The target was a bacterial 1,4-dihydroxy-2-naphthoyl-CoA hydrolase, represented by this sequence: MTGRPLPWTGPFQDLLGYAGRVEADGAVVLELDVGERHVNQYGVAHGGITLTLLDAAGGLAALVAADAPERVATISMATNFVRGVMPGRVRAVGRVEHMGGTVAHTRMELFDAGGRLLAEAQGAYRLFRRRDAGDGGSPAP

The starting binder was an antibody Fv with these variable domains: VH: QVQLQQSGTELVMPGASVKMSCKASGYSFTNSVIHWVKQRPGQGLEWIGSIIVRYGLTSHNEKFKGKATLTVDESSSTAYMQLSSLTSEDSAVYFCSRLDTTGNDEEYWGQGTSVTVSS VL: DIVLTQSPAILSVSPGERVSFSCRASQNVNIKLHWYQQRTNESPRLIIKYANTLASGIPSRFSGSGSGTDFTLSINSVESEDIADYYCQQTFTSSLTFGGGTKLELK

Structure prediction before any mutation:
């Protein structure tokens, strides 16, 4: 992997086993070794694994691109499942296509190790930024 | 209809570098993964690395890290590979291949670039 | 790295014979195993993807089977244009590898 490592994002990342980095241009890359704990009885990864990787890649791309961000929240995702995800290494990539004041619009794609497309998505993420010290602002929740 | 045209034969000195090209036509270059493969005379195929064009994201065979540098120029629909610090072991034919990432899973190969490292 | 061992190194056949090529992976690669054909002085060509799926434009006399560690490429009735080197490739890990190849030649 190239680029700088993303910090640990919580126990759900640990549960699934993916790791991530951010590239110089702000794209977020997440990688996962799909194995037995991710698949159904037919050896195909649950669609939720695909959705989780795409959502995480999109949300982290939005977070990394935002000015002074505190957190992001998913507004929506539209996903096309192109091919069943079989065991092996996969790579999800997320990038901001348009940065608004409070909403980031993202593109995400999931590839197998050979570069074949497994899924693609478009997402929208609400941005929450740290407030500067000011008149009557409340602390973040 | 998709073509990959690779640059011509290179005769180079030991210690030099060479940069070869792989020009795509017919299909959207942005929706490609470009693989590079080495084949020494009378030998099999060896994967060098790949680049996902939309993101400029590379993967390398560990053996070729520091030896091969992969880049793309979307404006000219061209992928490049530069080999550094050439030795006689780098004398080979180098292929590029193009994998379509729009879900069609089509794969096309260039004709190869021959590199000969001479004394 | 995952090592792919192809056997035999050379297959000699007469036209019309059925032939089988073996590829053994050093680790389980599920179905992420692909087969390539390379005729003399030509570029490789994908013939089988994901162990058993014919690539576009490949004649139905070619077939693939296997999963995990043992894979087979078969040609039901060899034709003269099938004379080539054949390679397996795995895409299970980020470090892609090819097998050493099997040469198909005429008796």
């Amino acid at each position: 992997m190239t680029g700088r490592p993303l910090p640990w994002t919580g126990p759900f990342q640990d549960l699934l086993g993916y790791a991530g980095r951010v590239e110089a241009d702000g794209a977020v890359v997440l990688e996962l070794d799909v194995g037995e704990r991710h698949v159904n009885q037919y050896g195909v990864a649950h669609g939720g694994i695909t959705l989780t990787l795409l959502d995480a890649a999109g949300g982290l791309a939005a977070l990394v691109a935002a000015d002074a961000p505190e957190r992001v929240a998913t507004i929506s995702m539209a996903t096309n499942f192109v091919r069943g995800v079989m065991p092996g290494r996969v790579r999800a990539v997320g990038r901001v296509e348009h940065m608004g004041g409070t909403v980031a619009h993202t593109r995400m794609e999931l590839f197998d190790a050979g570069g074949r497309l497994l899924a693609e998505a478009q997402g929208a993420y609400r941005l929450f930024r740290r407030r500067d010290a000011g008149d009557g602002g409340s602390p973040a929740p | 209809q998709v073509q990959l045209q690779q640059s011509g034969t290179e005769l180079v000195m030991p210690g030099a570098s060479v940069k070869m090209s792989c020009k795509a036509s017919g299909y959207s270059f942005t929706n490609s993964v470009i693989h590079w493969v080495k084949q020494r005379p009378g030998q099999g195929l060896e994967w060098i690395g790949s680049i996902i064009v939309r993101y400029g994201l590379t993967s390398h065979n560990e053996k070729f890290k520091g030896k091969a540098t992969l880049t793309v120029d979307e404006s000219s629909s061209t992928a490049y590979m530069q080999l550094s610090s050439l030795t006689s072991e780098d004398s080979a034919v180098y292929f590029c291949s193009r994998l379509d990432t729009t879900g069609n899973d089509e794969e096309y190969w260039g004709q190869g670039t021959s590199v000969t490292v001479s004394s | 790295d995952i090592v792919l061992t192809q056997s035999p190194a050379i297959l000699s056949v007469s036209p019309g014979e059925r032939v089988s090529f073996s590829c053994r992976a050093s680790q389980n690669v599920n179905i992420k195993l692909h087969w390539y054909q390379q005729r003399t002085n030509e570029s490789p060509r994908l013939i089988i993807k994901y162990a058993n799926t014919l690539a576009s434009g490949i004649p139905s006399r070619f077939s693939g089977s296997g999963s995990g560690t043992d894979f087979t490429l078969s040609i039901n009735s060899v034709e003269s244009e099938d004379i080539a080197d054949y390679y397996c490739q795995q895409t299970f890990t980020s470090s892609l590898t090819f097998g050493g190849g099997t040469k198909l030649e005429l008796k």

Binder residues carry the label HC (heavy chain) or LC (light chain), and unlabelled residues belong to the target. Numbering runs sequentially along each chain and follows no antibody scheme. All structures and binding outcomes came from a structure prediction model, and none was measured experimentally.

The site comprised several strands and their adjoining loops. On the strands, CDR-H2 met the hydrophobic Val29, Val93 and Phe111 among charged residues such as Arg91, Arg95 and Glu109. Both chains contacted the stretch from Asp112 to Arg116, and the light chain also covered Met86 to Arg89.

The first variant changed HC Leu99 to Tyr in CDR-H3, and predicted binding was improved. The leucine had rested against Gly115 and Arg116, whereas the tyrosine both lay against Arg116 and hydrogen-bonded to it. A ring bearing a hydroxyl suits the flat, polar end of an arginine, which may explain the gain. Elsewhere, HC Leu57 reached Arg91, while HC Asp105 lost its packing against Arg116 and LC Lys32 its hydrogen bond to the Met86 backbone. This variant became the running best.

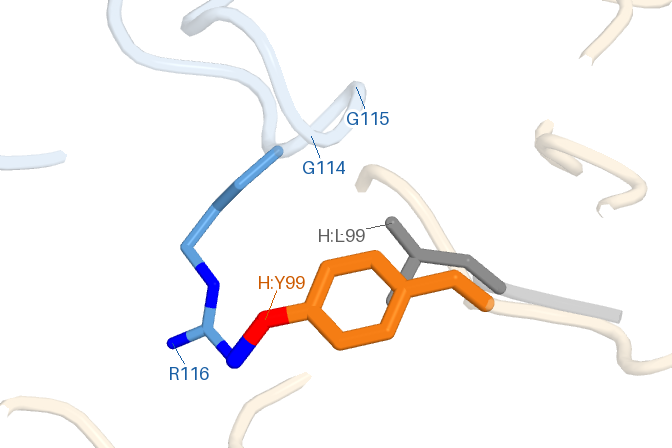
HC Leu99 to Tyr beside Gly114, Gly115 and Arg116, with the old side chain gray, the new one orange and target residues blue. Only one of the repeated predictions is pictured each time, with dashes for its possible hydrogen bonds; the description keeps to bonds found in a majority of the models.

Reverting HC Tyr99 to Leu, together with HC Asp105 to Gly and LC Ser94 to Thr, greatly reduced predicted binding. The model could not place this variant reliably, so its contacts were unknown. The reversion removed the hydroxyl that had bonded to Arg116, and glycine may have loosened CDR-H3. HC Asp105 and LC Ser94 had only grazed the target in the running best.

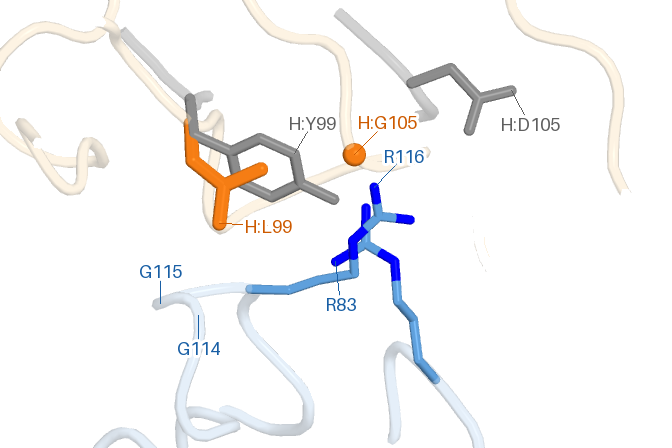
HC Tyr99 to Leu and HC Asp105 to Gly, overlaid on the earlier pose near Arg83, Gly115 and Arg116.

A variant combining HC Ile52 to Leu, LC Thr91 to Ser and LC Phe92 to Met was far less likely to bind, by the model. HC Ile52 had leaned on Phe111, while in CDR-L3, LC Thr91 had met Gly114 and LC Phe92 had covered Pro87 and Gly88. No dependable complex emerged. Because each mutation roughly preserved polarity, side-chain shape probably mattered at one or more of these positions.

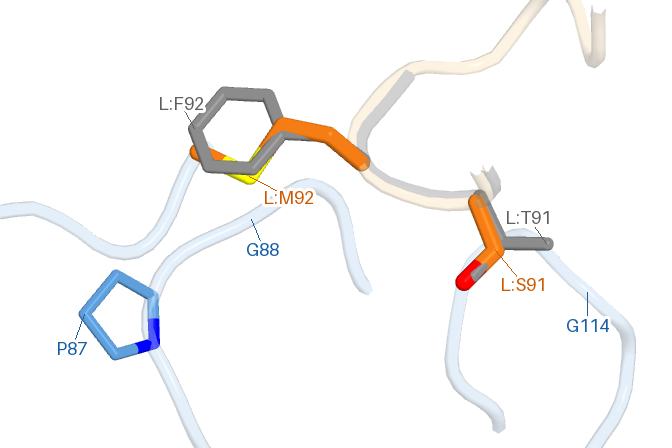
LC Phe92 to Met and LC Thr91 to Ser, superimposed on the earlier pose beside Pro87, Gly88 and Gly114.

With HC Arg54 to Thr, LC Ile31 to Leu and LC Phe92 to Pro, predicted binding was sharply reduced. The binder's position was uncertain, leaving only the old contacts as a guide. Threonine could not replace the salt bridge from HC Arg54 to Glu109, and leucine may have fitted Met86 differently. Proline, which lacks an amide hydrogen and restricts the main chain, may have disturbed the backbone hydrogen bond between LC Phe92 and Arg89.

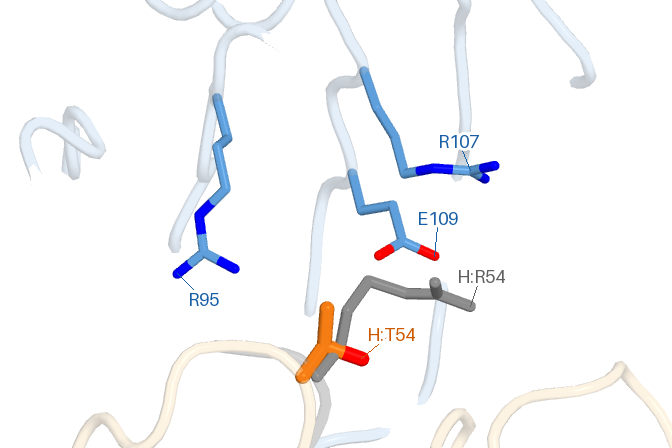
HC Arg54 to Thr, laid onto the earlier pose with Arg95, Arg107 and Glu109.

The mutations HC Leu57 to Ile, LC Lys49 to His and LC Tyr50 to Phe made binding much less likely in the model, which settled on no clear arrangement. HC Leu57 had contacted Glu23, Val29 and Arg91, and the framework residue LC Lys49 had no stable target partner. In CDR-L2, LC Tyr50 had lain against Arg116 and hydrogen-bonded to Asp112. Loss of its hydroxyl was a plausible cause, although it was not tested alone.

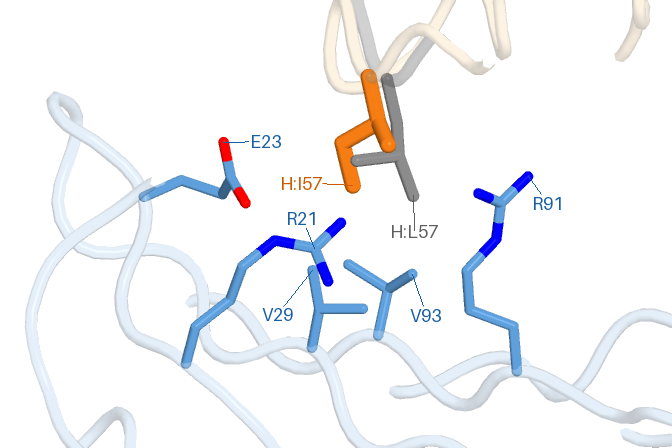
HC Leu57 to Ile, overlaid on the earlier pose among Glu23, Val29, Arg91 and Val93.

Changing HC Thr58 to Ile, LC Phe92 to Leu and LC Thr93 to Ser strongly reduced predicted binding. LC Leu92 kept the contact with Gly88 and the backbone bond to Arg89, but no longer reached Pro87. The other two positions stayed at the fringe of the interface. These small differences did not readily explain so large a loss.

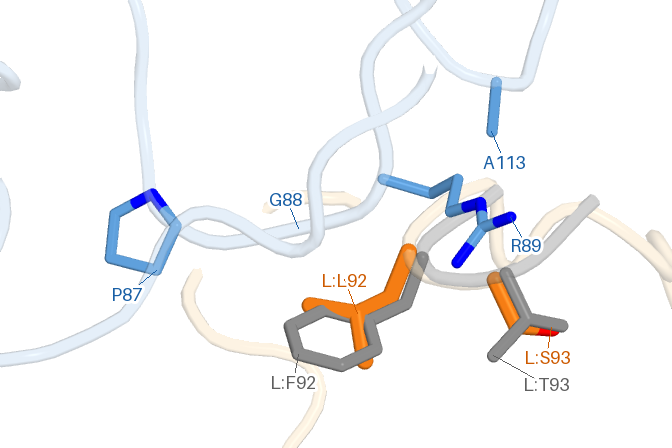
LC Phe92 to Leu and LC Thr93 to Ser beside Pro87, Gly88, Arg89 and Ala113.

The next variant carried HC Thr101 to Tyr, HC Thr102 to Arg and LC Val29 to Ile, and the model judged it more likely to bind. HC Thr101 had touched Phe111 and formed a backbone hydrogen bond with Leu117. The tyrosine instead spread across Glu109, Phe111 and Leu117 and hydrogen-bonded to Glu109. HC Thr102 had only brushed Leu117, whereas the arginine lay against it and formed salt bridges with Glu109 and Glu120, despite the nearby positive charge of Arg107.

Neither LC Val29 nor its replacement made lasting contact with the target. The gain therefore probably arose in CDR-H3, which now matched both the hydrophobic and the acidic parts of this patch, although no mutation was isolated. All three joined HC Tyr99 in the running best.

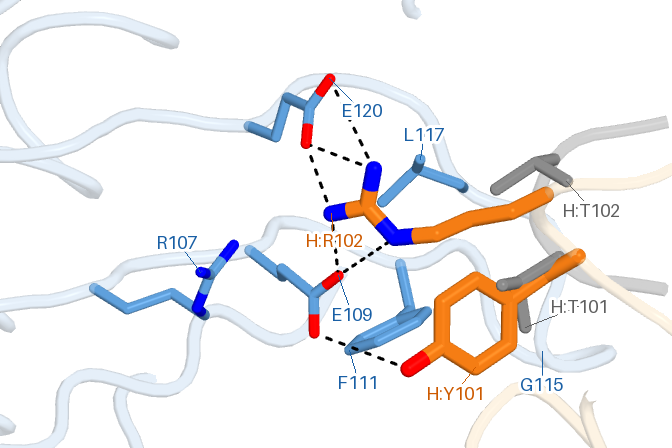
HC Thr101 to Tyr and HC Thr102 to Arg with Arg107, Glu109, Phe111, Leu117 and Glu120.

When HC Arg102 to Glu was combined with LC Tyr50 to Gln and LC Leu96 to Ile, predicted binding was greatly reduced. The glutamate put negative charge beside Glu109 and Glu120, presumably turning attraction into repulsion. LC Gln50 scarcely reached the tyrosine's partners, Asp112 and Arg116, and LC Ile96 lost the leucine's close fit against Ala113. A new salt bridge from LC Lys32 to Asp112 evidently did not compensate.

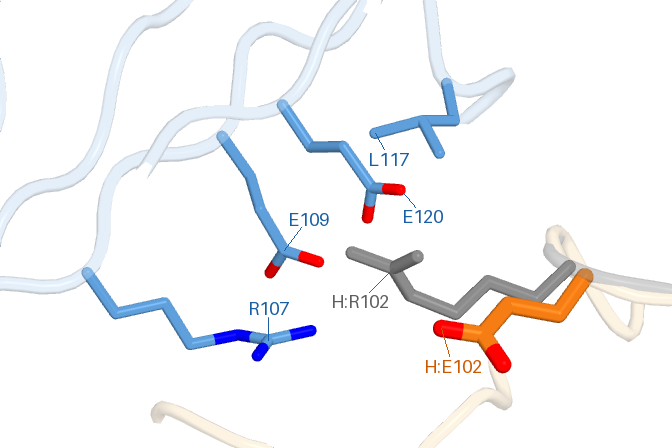
HC Arg102 to Glu near Arg107, Glu109, Leu117 and Glu120.

Together, HC Arg54 to Ser, HC Thr58 to Leu and HC Tyr99 to Val left the Fv far less likely to bind, by the model. No trustworthy pose was obtained. Serine removed the charge that had paired with Glu109, and valine was probably too short to cover Gly115 and Arg116 as HC Tyr99 did in the running best. HC Thr58 had made only glancing contact with Arg91.

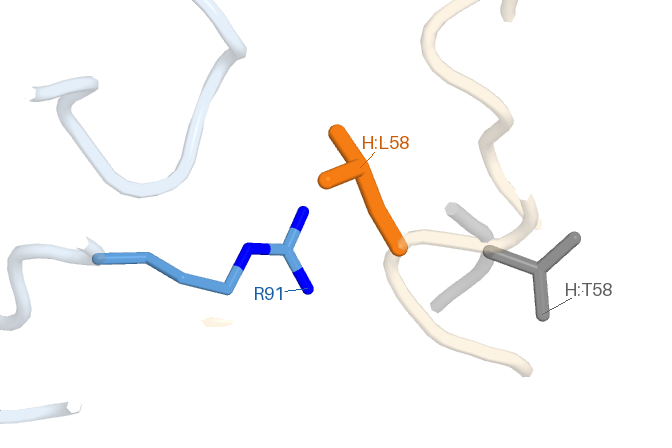
HC Thr58 to Leu, superimposed on the earlier pose next to Arg91.

The single mutation HC Tyr101 to Trp reduced predicted binding severely. Tryptophan still lay against Phe111 and Leu117 but lost both the hydrogen bond and the packing with Glu109. In addition, HC Tyr99 came away from Gly115 and HC Arg102 from Leu117. An aromatic ring alone was thus insufficient, and the position seemed to favor the hydroxyl and smaller size of tyrosine.

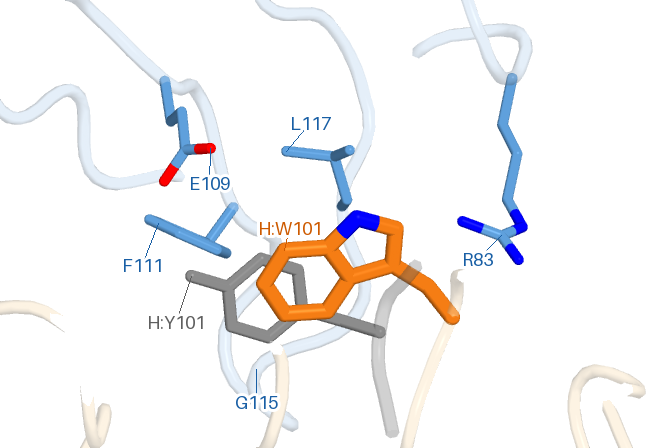
HC Tyr101 to Trp beside Glu109, Phe111, Gly115 and Leu117.

A variant with HC Leu57 to Asp, HC Ser59 to Gln and LC Tyr50 to Asp was less likely to bind, according to the model. HC Asp57 traded packing against Val29 and Arg91 for salt bridges with Arg21 and Arg91, but sat near the like-charged Glu23. HC Gln59 retained the hydrogen bond to Arg91 and added packing. LC Asp50 formed a salt bridge with Arg116 in place of the tyrosine's contacts, while HC Asp105 lost its own bridge to that arginine. The new charge pairs may not have repaid the lost packing and the cost of stripping water from carboxylates.

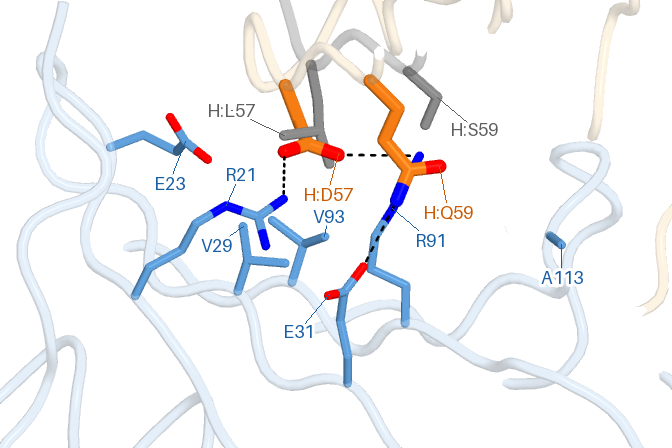
HC Leu57 to Asp and HC Ser59 to Gln among Arg21, Glu23, Val29 and Arg91.

On its own, HC Asp105 to Asn caused a large reduction in predicted binding. In the running best, this CDR-H3 aspartate formed salt bridges with Arg83 and Arg116, but with asparagine the model found no reliable complex. Since the two side chains are nearly the same size, the negative charge was the likely requirement.

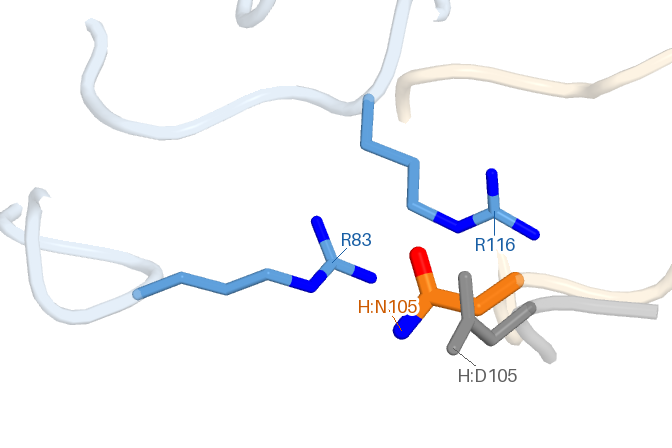
HC Asp105 to Asn, laid onto the earlier pose with Arg83 and Arg116.

Mutating HC Glu107 to Lys, also in CDR-H3, made the design much less likely to bind in the model. The glutamate had paired with Arg116 in the starting design but only skirted it in the running best, and the variant could not be placed with confidence. So slight a contact did not explain the loss, although repulsion between lysine and Arg116 could have acted at a distance.

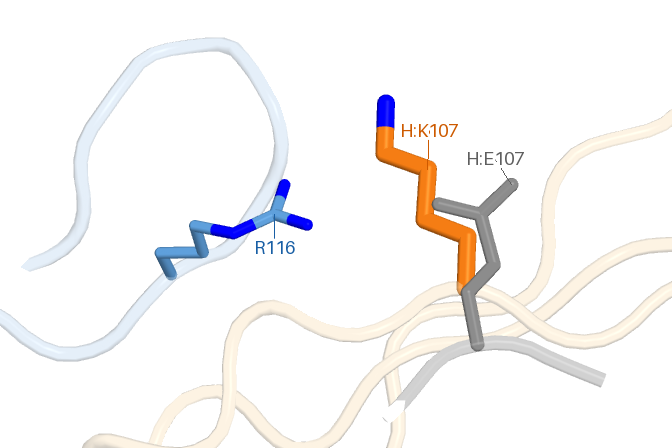
HC Glu107 to Lys, overlaid on the earlier pose near Arg116.

After HC Tyr55 to Lys, HC Tyr99 to Gln and LC Tyr50 to Phe, predicted binding was steeply reduced, and the binding geometry was unresolved. HC Tyr55 had lain across Val93, Arg95, Glu109 and Phe111 while hydrogen-bonding to Glu109, a role that a flexible lysine would probably fill poorly. The other mutations removed the ring over Gly115 and Arg116 and the hydroxyl directed at Asp112, so any of the three could have contributed.

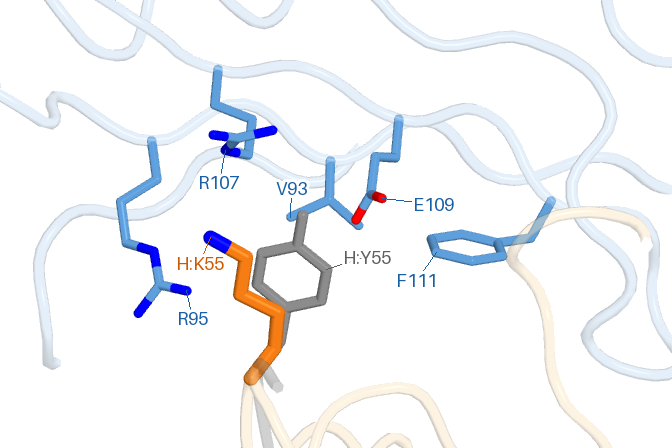
HC Tyr55 to Lys, superimposed on the earlier pose among Val93, Arg95, Glu109 and Phe111.

Introducing LC Lys32 to Leu, LC Phe92 to Leu and LC Thr93 to Tyr left predicted binding essentially unchanged. LC Leu32 exchanged a hydrogen bond to the Pro87 backbone for packing against Met86. LC Leu92 again lost Pro87 while holding Gly88 and Arg89, and LC Tyr93 extended from a marginal position onto Asp33, Gly88 and Arg89. The hydrogen bond to Arg91 passed from HC Ser59 to the HC Thr58 backbone, and LC Thr91 left Gly114. Gains and losses apparently balanced, so LC Leu92 was tolerable in this setting. The running best was retained.

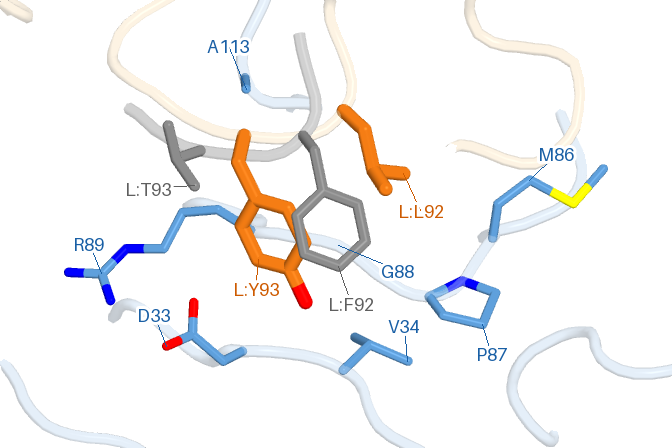
LC Phe92 to Leu and LC Thr93 to Tyr beside Asp33, Pro87, Gly88 and Arg89.

The best design overall carried HC Leu99 to Tyr, HC Thr101 to Tyr, HC Thr102 to Arg and LC Val29 to Ile. Its predicted binding was improved over the start, and its interface was modelled with confidence.

Its sequence was: VH: QVQLQQSGTELVMPGASVKMSCKASGYSFTNSVIHWVKQRPGQGLEWIGSIIVRYGLTSHNEKFKGKATLTVDESSSTAYMQLSSLTSEDSAVYFCSRYDYRGNDEEYWGQGTSVTVSS VL: DIVLTQSPAILSVSPGERVSFSCRASQNINIKLHWYQQRTNESPRLIIKYANTLASGIPSRFSGSGSGTDFTLSINSVESEDIADYYCQQTFTSSLTFGGGTKLELK

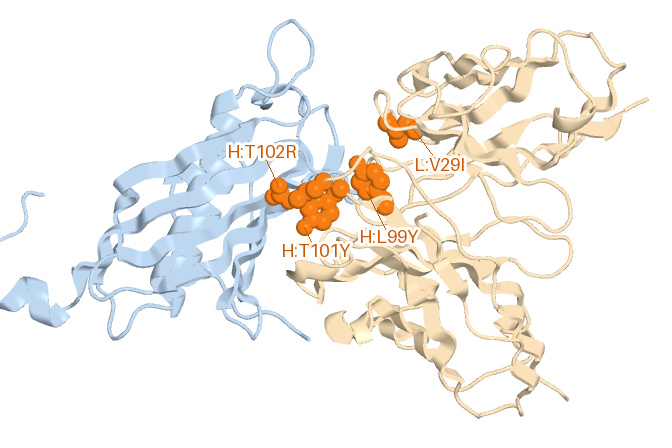
The whole final complex, with the target pale blue, the binder pale orange and the side chains that differ from the start as orange spheres.

Against this target, the predictions favored tyrosines that combined packing with polar contact. HC Tyr55 and HC Tyr101 covered Phe111 while bonding to Glu109, and HC Tyr99 and LC Tyr50 lay against Arg116, with LC Tyr50 also bonding to Asp112. They also favored locally matched charge, with HC Arg54 facing Glu109, HC Arg102 facing Glu109 and Glu120, and HC Asp105 pairing with Arg83 and Arg116. Hydrophobic side chains supported the interface, with HC Ile52 on Phe111, HC Leu57 on Val29 and LC Phe92 on Pro87 and Gly88.

The clearest changes to avoid, each tested alone, were tryptophan in place of HC Tyr101, neutralizing HC Asp105 and reversing the charge of HC Glu107. Less directly, the predictions for combined mutations argued against an acid facing Glu109 and Glu120, proline in place of LC Phe92, removing the hydroxyl of LC Tyr50, and trading established packing for additional salt bridges.